# Designing a minibinder against a thermonuclease family protein

A helical phenylalanine anchors the binding site on our target, a thermonuclease family protein from Actinomycetes. Beside it runs a proline-rich loop, and charged residues line the rim.

Target sequence: MVEVISGDTVVLDVDGVDTTIKIIGIKAPDHESSDDRERCLGKKSAEHLRSALGNNGVEIFFHEGQPRTDKDGNTRAALTAPFGLSDHVGAEQIRAGWATRIKSPPRTPDSIHPEMFMQMTAEDEARARGVGVWDPQQCR

Starting binder, 84 residues: MKLEEIKEKLIKLVKMYLKGKNGDELAEEVIKKLEKAENYEMIYFIAQNFLNSPEVKKVFSKKERKKLKEEVYEIMFGDDDDDE

A model of the two together, with the target as the first chain:
């Protein structure tokens, strides 16, 4: 059971407990922003994620060396939708232009998550194609 | 291109750290590999092999290796964009 909160956040039923999961390494525009453009982009980002996940099963996993919770106490994990669009949901949000990479670099090799390389490439592709957040006409 | 920019910065870093040391052959080898790299993962593994090489361990103190490692990671992942 998946509920999409934003373009980078879902609520998953994990063993009967609703668990808020923020997708590791990505940040969507704030769909509740006071800035009209950012709010519009954030809503489109959430809809893109919702469409991508559908009613398919999703799996989470944690990369060793990464913080498991953010400053608000939400769990950070990778999402996989094996019957949906991709084994790498975070990278697909970025590739479609509906999220960007979090730019806080890891300080050690143990804190590198495998998604990071895909997310770097996905962001280059989205930027080059000028889609989503990289399209200056989007939400104008 | 961000990929090519990272390559250029890493090549410059390798040259700077090995200049005037017994690391010229390692530097040339690493630079050739960096020039051929086609994605971020290849660049990362080339950098890791460089950082963990016996020659680097032989030439640099523990403090210098820590600083070198931090500079490599900043180049690859620290992508500071003032537009943020």
């Amino acid at each position: 059971m998946v509920e999409v909160i934003s373009g980078d956040t879902v609520v998953l039923d994990v063993d009967g407990v609703d668990t808020t999961i923020k997708i590791i390494g990505i940040k969507a525009p704030d769909h509740e922003s006071s800035d009209d453009r950012e709010r519009c982009l954030g809503k489109k980002s959430a809809e893109h994620l919702r469409s991508a996940l559908g009613n398919n099963g999703v799996e989470i996993f944690f990369h060793e060396g990464q913080p498991r919770t953010d400053k608000d106490g939400n769990t950070r994990a990778a999402l996989t939708a094996p019957f949906g669009l991709s084994d790498h949901v975070g990278a697909e949000q970025i590739r479609a232009g509906w999220a960007t990479r979090i730019k806080s670099p890891p300080r050690t090799p143990d804190s590198i998550h495998p998604e990071m390389f895909m997310q770097m490439t996905a962001e280059d592709e989205a930027r080059a194609r000028g889609v989503g957040v990289w399209d200056p006409q989007q939400c104008r | 291109m961000k990929l090519e920019e990272i390559k250029e910065k890493l090549i410059k870093l390798v040259k700077m750290y090995l200049k005037g040391k017994n690391g010229d052959e390692l530097a040339e080898e690493v630079i050739k590999k960096l020039e051929k790299a086609e994605n971020y993962e290849m660049i990362y593994f080339i950098a890791q092999n460089f950082l963990n090489s016996p020659e680097v361990k032989k030439v640099f103190s523990k403090k210098e290796r820590k600083k070198l490692k931090e500079e490599v990671y900043e180049i690859m992942f620290g992508d500071d964009d003032d537009d943020e």

That phenylalanine is F117. Every target residue we discuss is numbered above 100; lower numbers, and all mutations, belong to the binder. Initially, binder helix 3 presents Y40, E41 and Y44 to the target, while helix 5 presents Y73 and F77.

All structures and effects on binding here are a prediction model's estimates, presumably reasonable but never measured. Each variant is built on the best design so far and compared with it.

## Helices 3 and 5 at the hydrophobic patch

We begin with Y to F at position 44, K to Q at position 69 and Y to L at position 73. Y44 rests on target I112 and F117, Y73 lies along R107, T108 and P109, and K69 has no lasting contact. As a result of these mutations, predicted affinity increases, and we keep all three.

F44 retains its partners and adds P109, Q69 also reaches P109, and L73 settles against P106 and T108. Less polar side chains at 44 and 73 plausibly suit the proline rings, although no single mutation can take the credit.

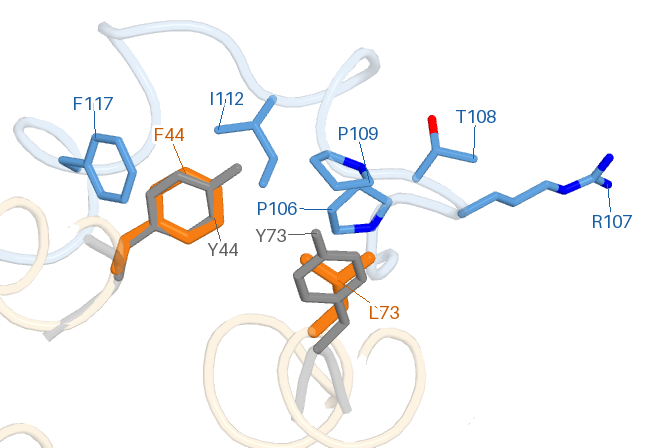
Y to L at position 73 and Y to F at position 44, with old side chains gray, new ones orange, and target residues, including P106, P109 and F117, blue. Dashes in these pictures mark polar contacts in a single prediction; the discussion ignores those that don't recur across predictions.

The next variant combines E to R at position 41, Q to Y at position 48 and D to A at position 83. E41 leans on target F117, Q48 grazes P109, and D83 is not engaged. The predicted binding outcome is a large loss, so the variant is dropped.

The binder can no longer be placed reliably. Larger side chains may crowd helix 3 against the target, but we have no trustworthy contacts to check.

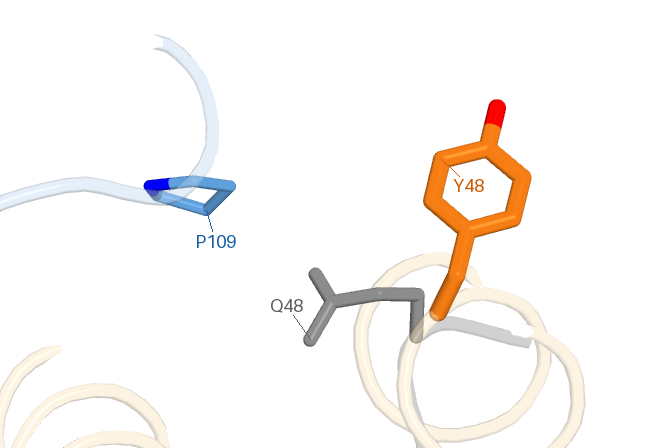
Q to Y at position 48 beside target P109, overlaid on the earlier pose.

Now the binder is altered by Y to V at position 40, E to F at position 41, F to Y at position 44 and F to M at position 77. Y40 lies against target M120 and T121 and hydrogen-bonds to D124. E41 and F44 both touch F117, and F77 nestles among P105, P106, I112, M116, F117 and M120. The modelled grip is greatly loosened, and we keep none of this.

No dependable pose emerges. Removing the well-packed rings at 40 and 77 is a likely cause, though the mutations cannot be separated.

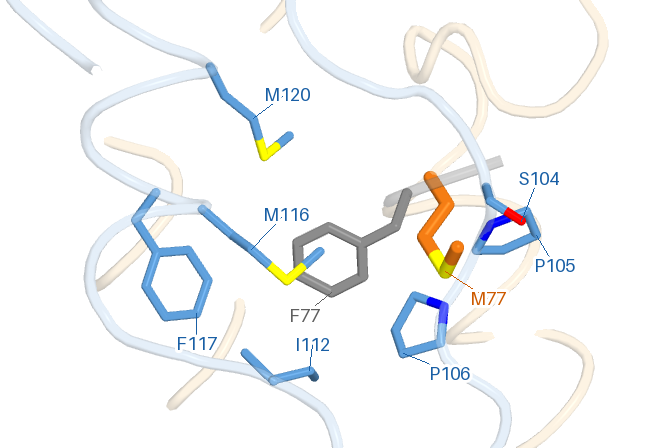
F to M at position 77 among target P106, I112, F117 and M120, overlaid on the earlier pose.

## The N-terminus and the start of helix 3

Consider K to N at position 2, L to F at position 3 and K to R at position 15. K2 sits near the similarly charged target R101, L3 brushes D124, and K15 has no regular partner. This variant is predicted to be a stronger binder and becomes the best design so far.

N2 lightly touches D124 and R127, the backbone of F3 hydrogen-bonds to D124, and R15 stays unengaged. Relief of charge repulsion and the new bond may both contribute.

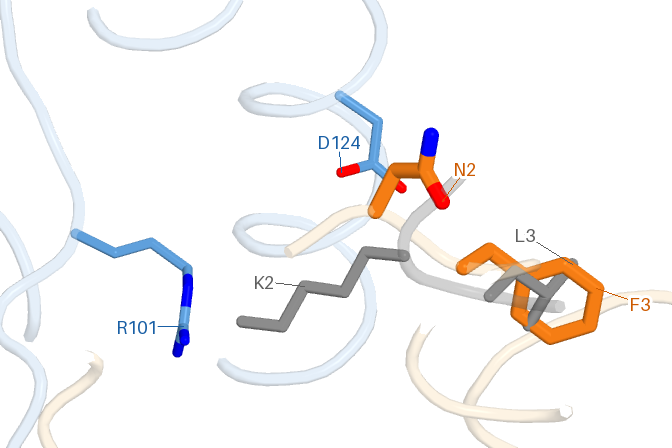
K to N at position 2 and L to F at position 3, with target R101 and D124.

Next come M to Y at position 1, Y to H at position 40 and D to W at position 80. M1 skims target D124 and R127, and D80 skims K103. Y40 now covers F117 as well as M120, T121 and D124. As a result of the mutations, computed affinity decreases, and we set them aside.

H40 still meets F117 and M120, but hydrogen-bonds to T121 instead of D124. Y1 and W80 make only glancing contact. Histidine is probably too short to reach the aspartate as tyrosine does.

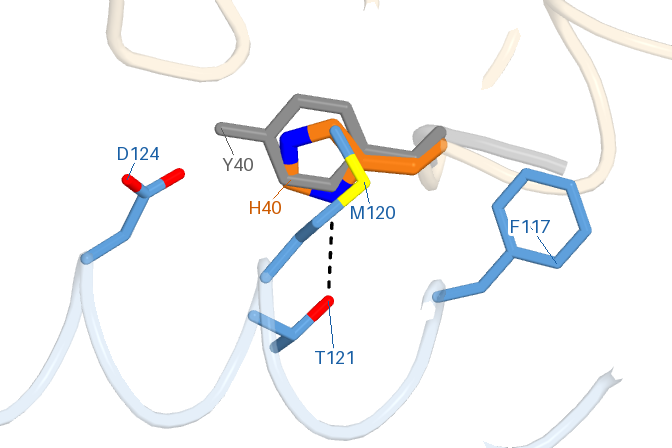
Y to H at position 40, with target F117, M120, T121 and D124.

Another variant carries K to H at position 9, E to Q at position 35, E to P at position 41 and E to L at position 74. E41 rests on target F117 and E74 grazes P105, while the others lack stable contacts. The predicted outcome is a gain, and all four go forward.

P41 and L74 keep the same partners, so contacts do not explain the gain. Proline may steady the first turn of helix 3 while offering F117 a nonpolar ring in place of an acidic side chain.

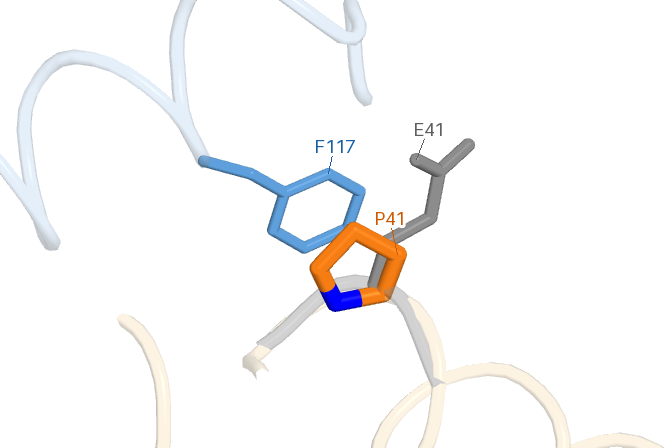
E to P at position 41 beside target F117.

We then try I to V at position 31, K to Q at position 33, P to K at position 41 and Q to M at position 48. Only P41 and Q48 engage the target, at F117 and P109 respectively. The binder's predicted grip is loosened, and the variant is discarded.

K41 and M48 meet those same residues. Losing proline's rigidity is one possible reason, but the helix 2 mutations could also matter.

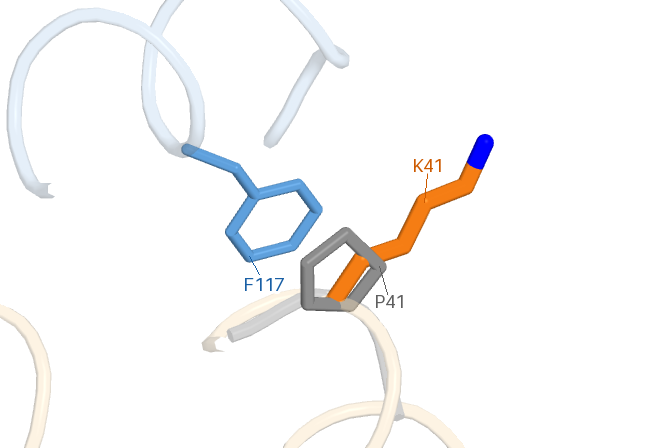
P to K at position 41 beside target F117.

## Helix 5 and its surroundings

Take F to W at position 3, I to E at position 6, L to M at position 73 and F to I at position 77. F3 bonds to target D124, I6 brushes M120, L73 lies on P106 and T108, and F77 fills the hydrophobic patch. This variant is predicted to be a far weaker binder and is not kept.

Its position on the target is uncertain. Isoleucine may cover the patch less well than a phenyl ring, and a charge at position 6 may be unwelcome near M120.

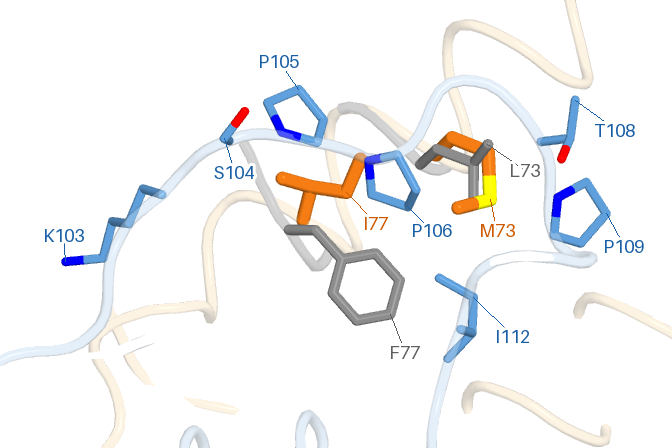
F to I at position 77 and L to M at position 73 near target P105, P106, T108 and I112, overlaid on the earlier pose.

The mutations N to G at position 22 and E to D at position 70 affect a loop and helix 5, at sites without persistent target contact. As a result of this pair, predicted affinity increases, and both are retained.

Neither new residue engages the target. Glycine might ease a turn in the binder, but the interface offers no explanation.

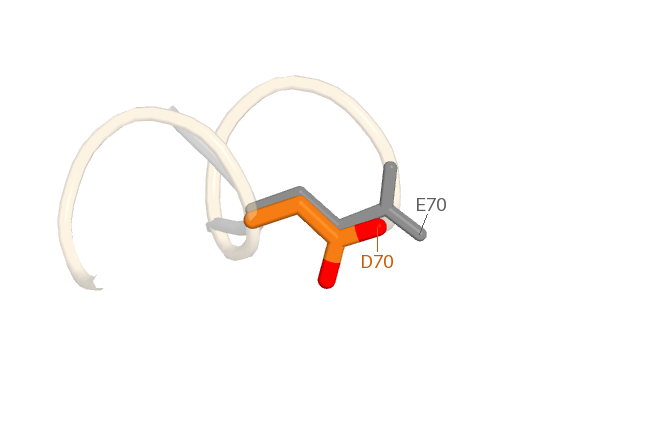
E to D at binder position 70.

## Around target D124

Here we make M to Q at position 1 and Y to L at position 40. M1 lightly touches target D124 and R127, while Y40 spans F117, M120 and T121 and bonds to D124. Against the best design so far, the computed outcome is a large loss, and we drop both.

The model finds no convincing placement. Leucine has neither an aromatic ring nor a hydroxyl, and the losses with valine, histidine and leucine together suggest that this position benefits from both.

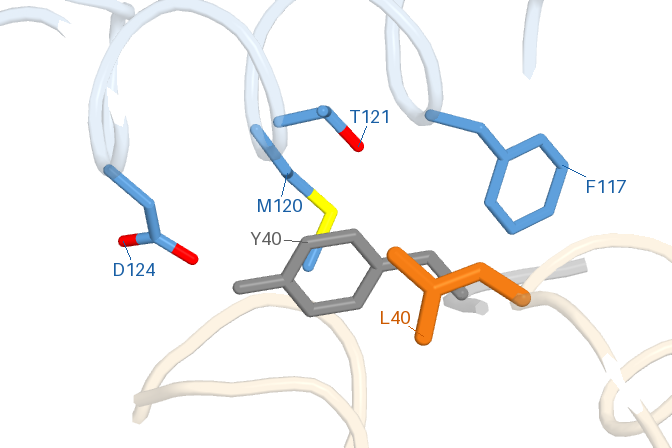
Y to L at position 40, with target F117, M120, T121 and D124.

The binder is next altered by N to S at position 2 and F to E at position 3. N2 skims target D124 and R127, and F3 makes its backbone bond to D124. The expected grip is sharply loosened, so neither mutation stays.

Again the pose is unresolved. Glutamate may repel D124, or losing the ring may unsettle helix 1. Even a backbone bond can depend on the side chain that positions it.

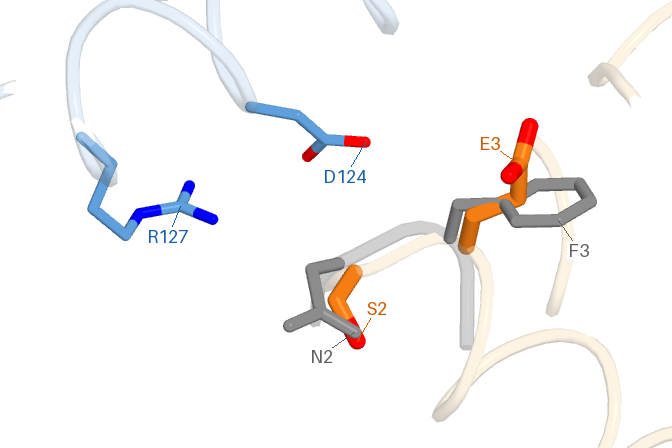
N to S at position 2 and F to E at position 3 near target D124 and R127, overlaid on the earlier pose.

## The end of helix 5 and the tail

Now consider P to V at position 41, F to D at position 77 and G to L at position 78. P41 touches target F117. F77 occupies the hydrophobic patch, by now with a backbone hydrogen bond to R101, and G78 grazes R101, K103 and P105. This variant is modelled as a much weaker binder and is rejected.

The pose shifts. D77 keeps the backbone bond but leaves the patch to form salt bridges with R101 and K103. V41 still meets F117, L78 only brushes the patch, and L73 loses P106 and T108. Salt bridges at the rim apparently cannot repay the lost hydrophobic packing.

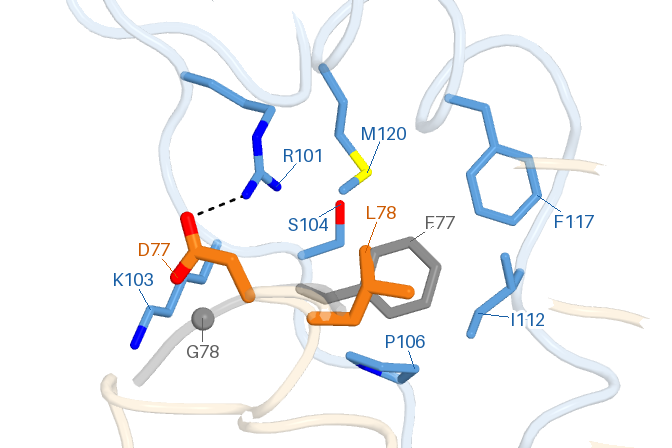
F to D at position 77 and G to L at position 78, with target R101, K103, I112 and F117.

Farther along the tail, we try D to L at position 83 and E to N at position 84. D83 just reaches target I102, and E84 has no settled partner at this stage. With these mutations, predicted affinity roughly holds, and the best design so far is unchanged.

Neither new residue stays against the target, which suggests that the tip of the tail contributes little.

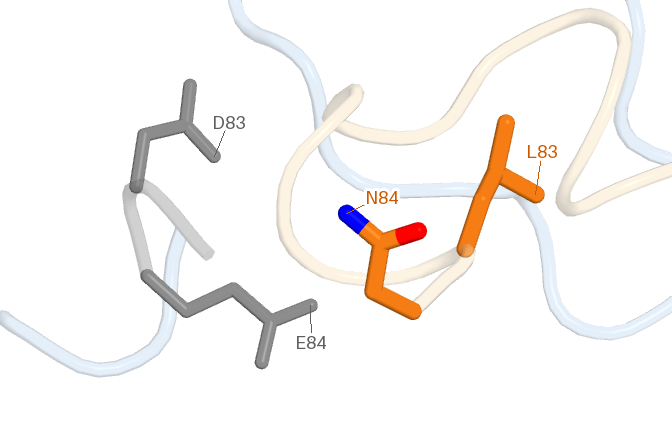
D to L at position 83 and E to N at position 84, with the old binder overlaid on the new pose.

## Helix 3 and the edges of the site

The following variant has K to N at position 36, Q to M at position 48 and D to A at position 82. Of these residues, only Q48 has a regular target partner, P109. The predicted binding outcome is a gain, and we carry all three forward.

M48 also lies on P109, and the other two remain unengaged. Methionine may suit the nonpolar ring better, but it also appeared in the losing variant with K41, so its own contribution is uncertain.

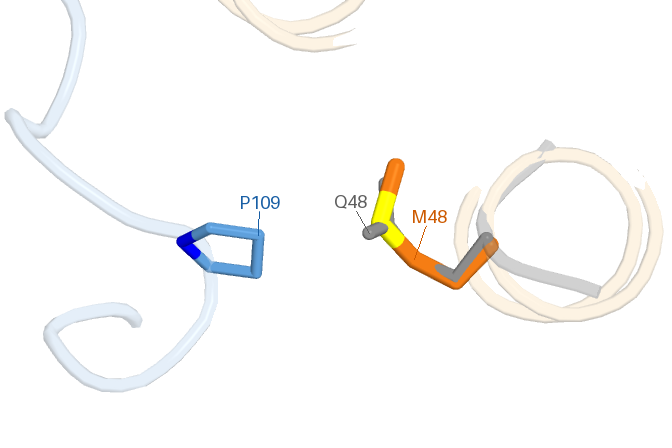
Q to M at position 48 beside target P109.

We alter the binder by D to Y at position 24, P to E at position 41 and F to L at position 50. Only P41 contacts the target, at F117. The computed grip is loosened, and the mutations are left behind.

E41 still touches F117, and the others gain no partners. The result fits a preference for proline at 41, although replacing F50 could also disturb the binder's fold.

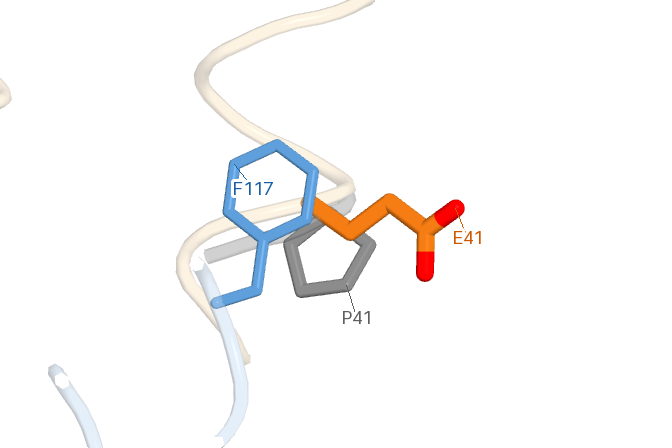
P to E at position 41 beside target F117.

A related variant pairs P to E at position 41 with F to M at position 60. P41 rests on target F117, while F60 is a loop residue without lasting target contact. This is predicted to be a far weaker binder, and we discard it.

E41 keeps F117, but binder D79 loses its packing against target P105. The mutations seem to act partly at a distance, perhaps by changing how the binder sits.

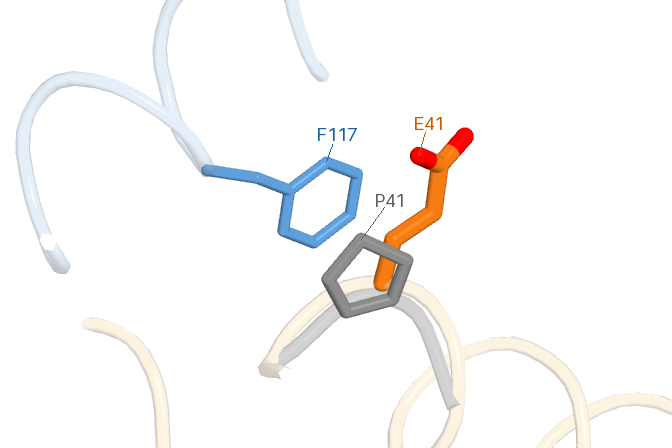
P to E at position 41, shown with target F117.

Next are Y to F at position 17 and K to E at position 66. Y17 has no stable target partner, and K66 grazes R107. As a result of the pair, expected affinity decreases, and neither is adopted.

One might expect glutamate to pair with R107, but E66, like F17, makes no persistent contact. Meanwhile, binder D79 loses P105, and D80 loses its backbone-to-backbone hydrogen bond with target K103. A looser tail may explain the decline, though its cause is unclear.

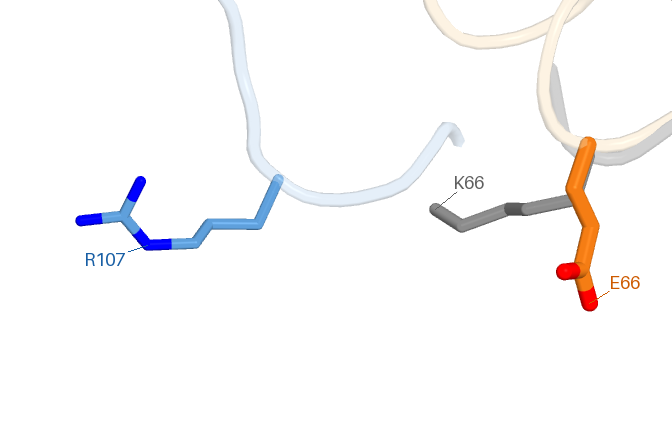
K to E at position 66 near target R107.

Consider also K to R at position 32, P to E at position 41 and N to D at position 52. Only P41 meets the target, again at F117. The modelled outcome is a large loss, and the variant is dropped.

E41 remains on F117, but D79 leaves P105 and D80 loses a hydrogen bond to the K103 backbone. Every return to E41 accompanies a predicted loss, which implicates that mutation without isolating it.

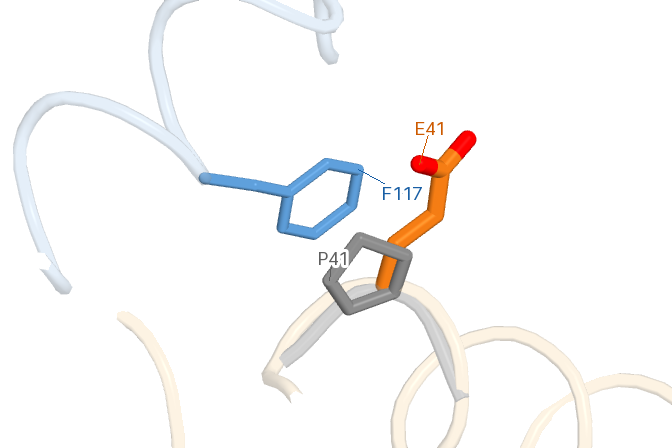
P to E at position 41 next to target F117.

## What the target wants from a binder

The best design overall is the variant that introduces N36, M48 and A82 on top of the earlier retained mutations. It is predicted to bind far better than the start, with a confidently modelled interface.

Final sequence: MNFEEIKEHLIKLVRMYLKGKGGDELAEEVIKKLQNAENYPMIFFIAMNFLNSPEVKKVFSKKERKKLQDEVLLIMFGDDDADE

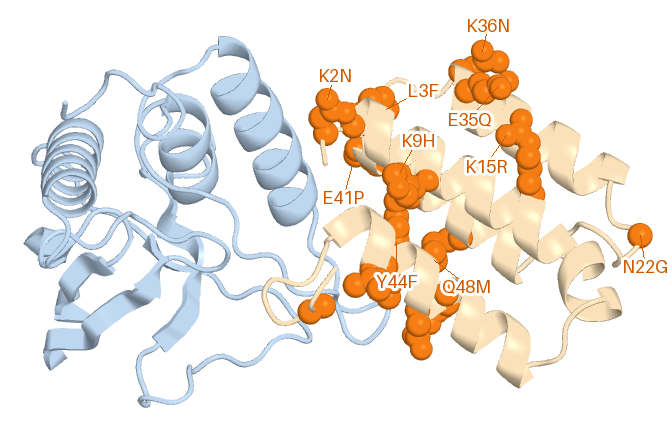
The whole final complex, with the target pale blue, the binder pale orange, and side chains that differ from the start as orange spheres.

Because mutations come in groups, preferences at single positions remain inferences. The predictions favor an aromatic core around target F117. Binder F77 covers P106, I112, M116, F117 and M120, F44 bridges P109, I112 and F117, and Y40 combines ring packing with a hydrogen bond to D124. Proline is the favored neighbor at position 41.

Along the target's loop, they favor uncharged side chains: L73 against P106 and T108, with M48 and Q69 against P109. At the rim, they favor backbone hydrogen bonds from binder F3 to D124, F77 to R101 and D80 to K103, with D79 resting on P105.

The predictions argue against smaller replacements for Y40 or F77, charged residues at 41, and like charges facing target R101 or D124. Above all, they favor keeping the hydrophobic patch covered over trading that packing for salt bridges at its edge.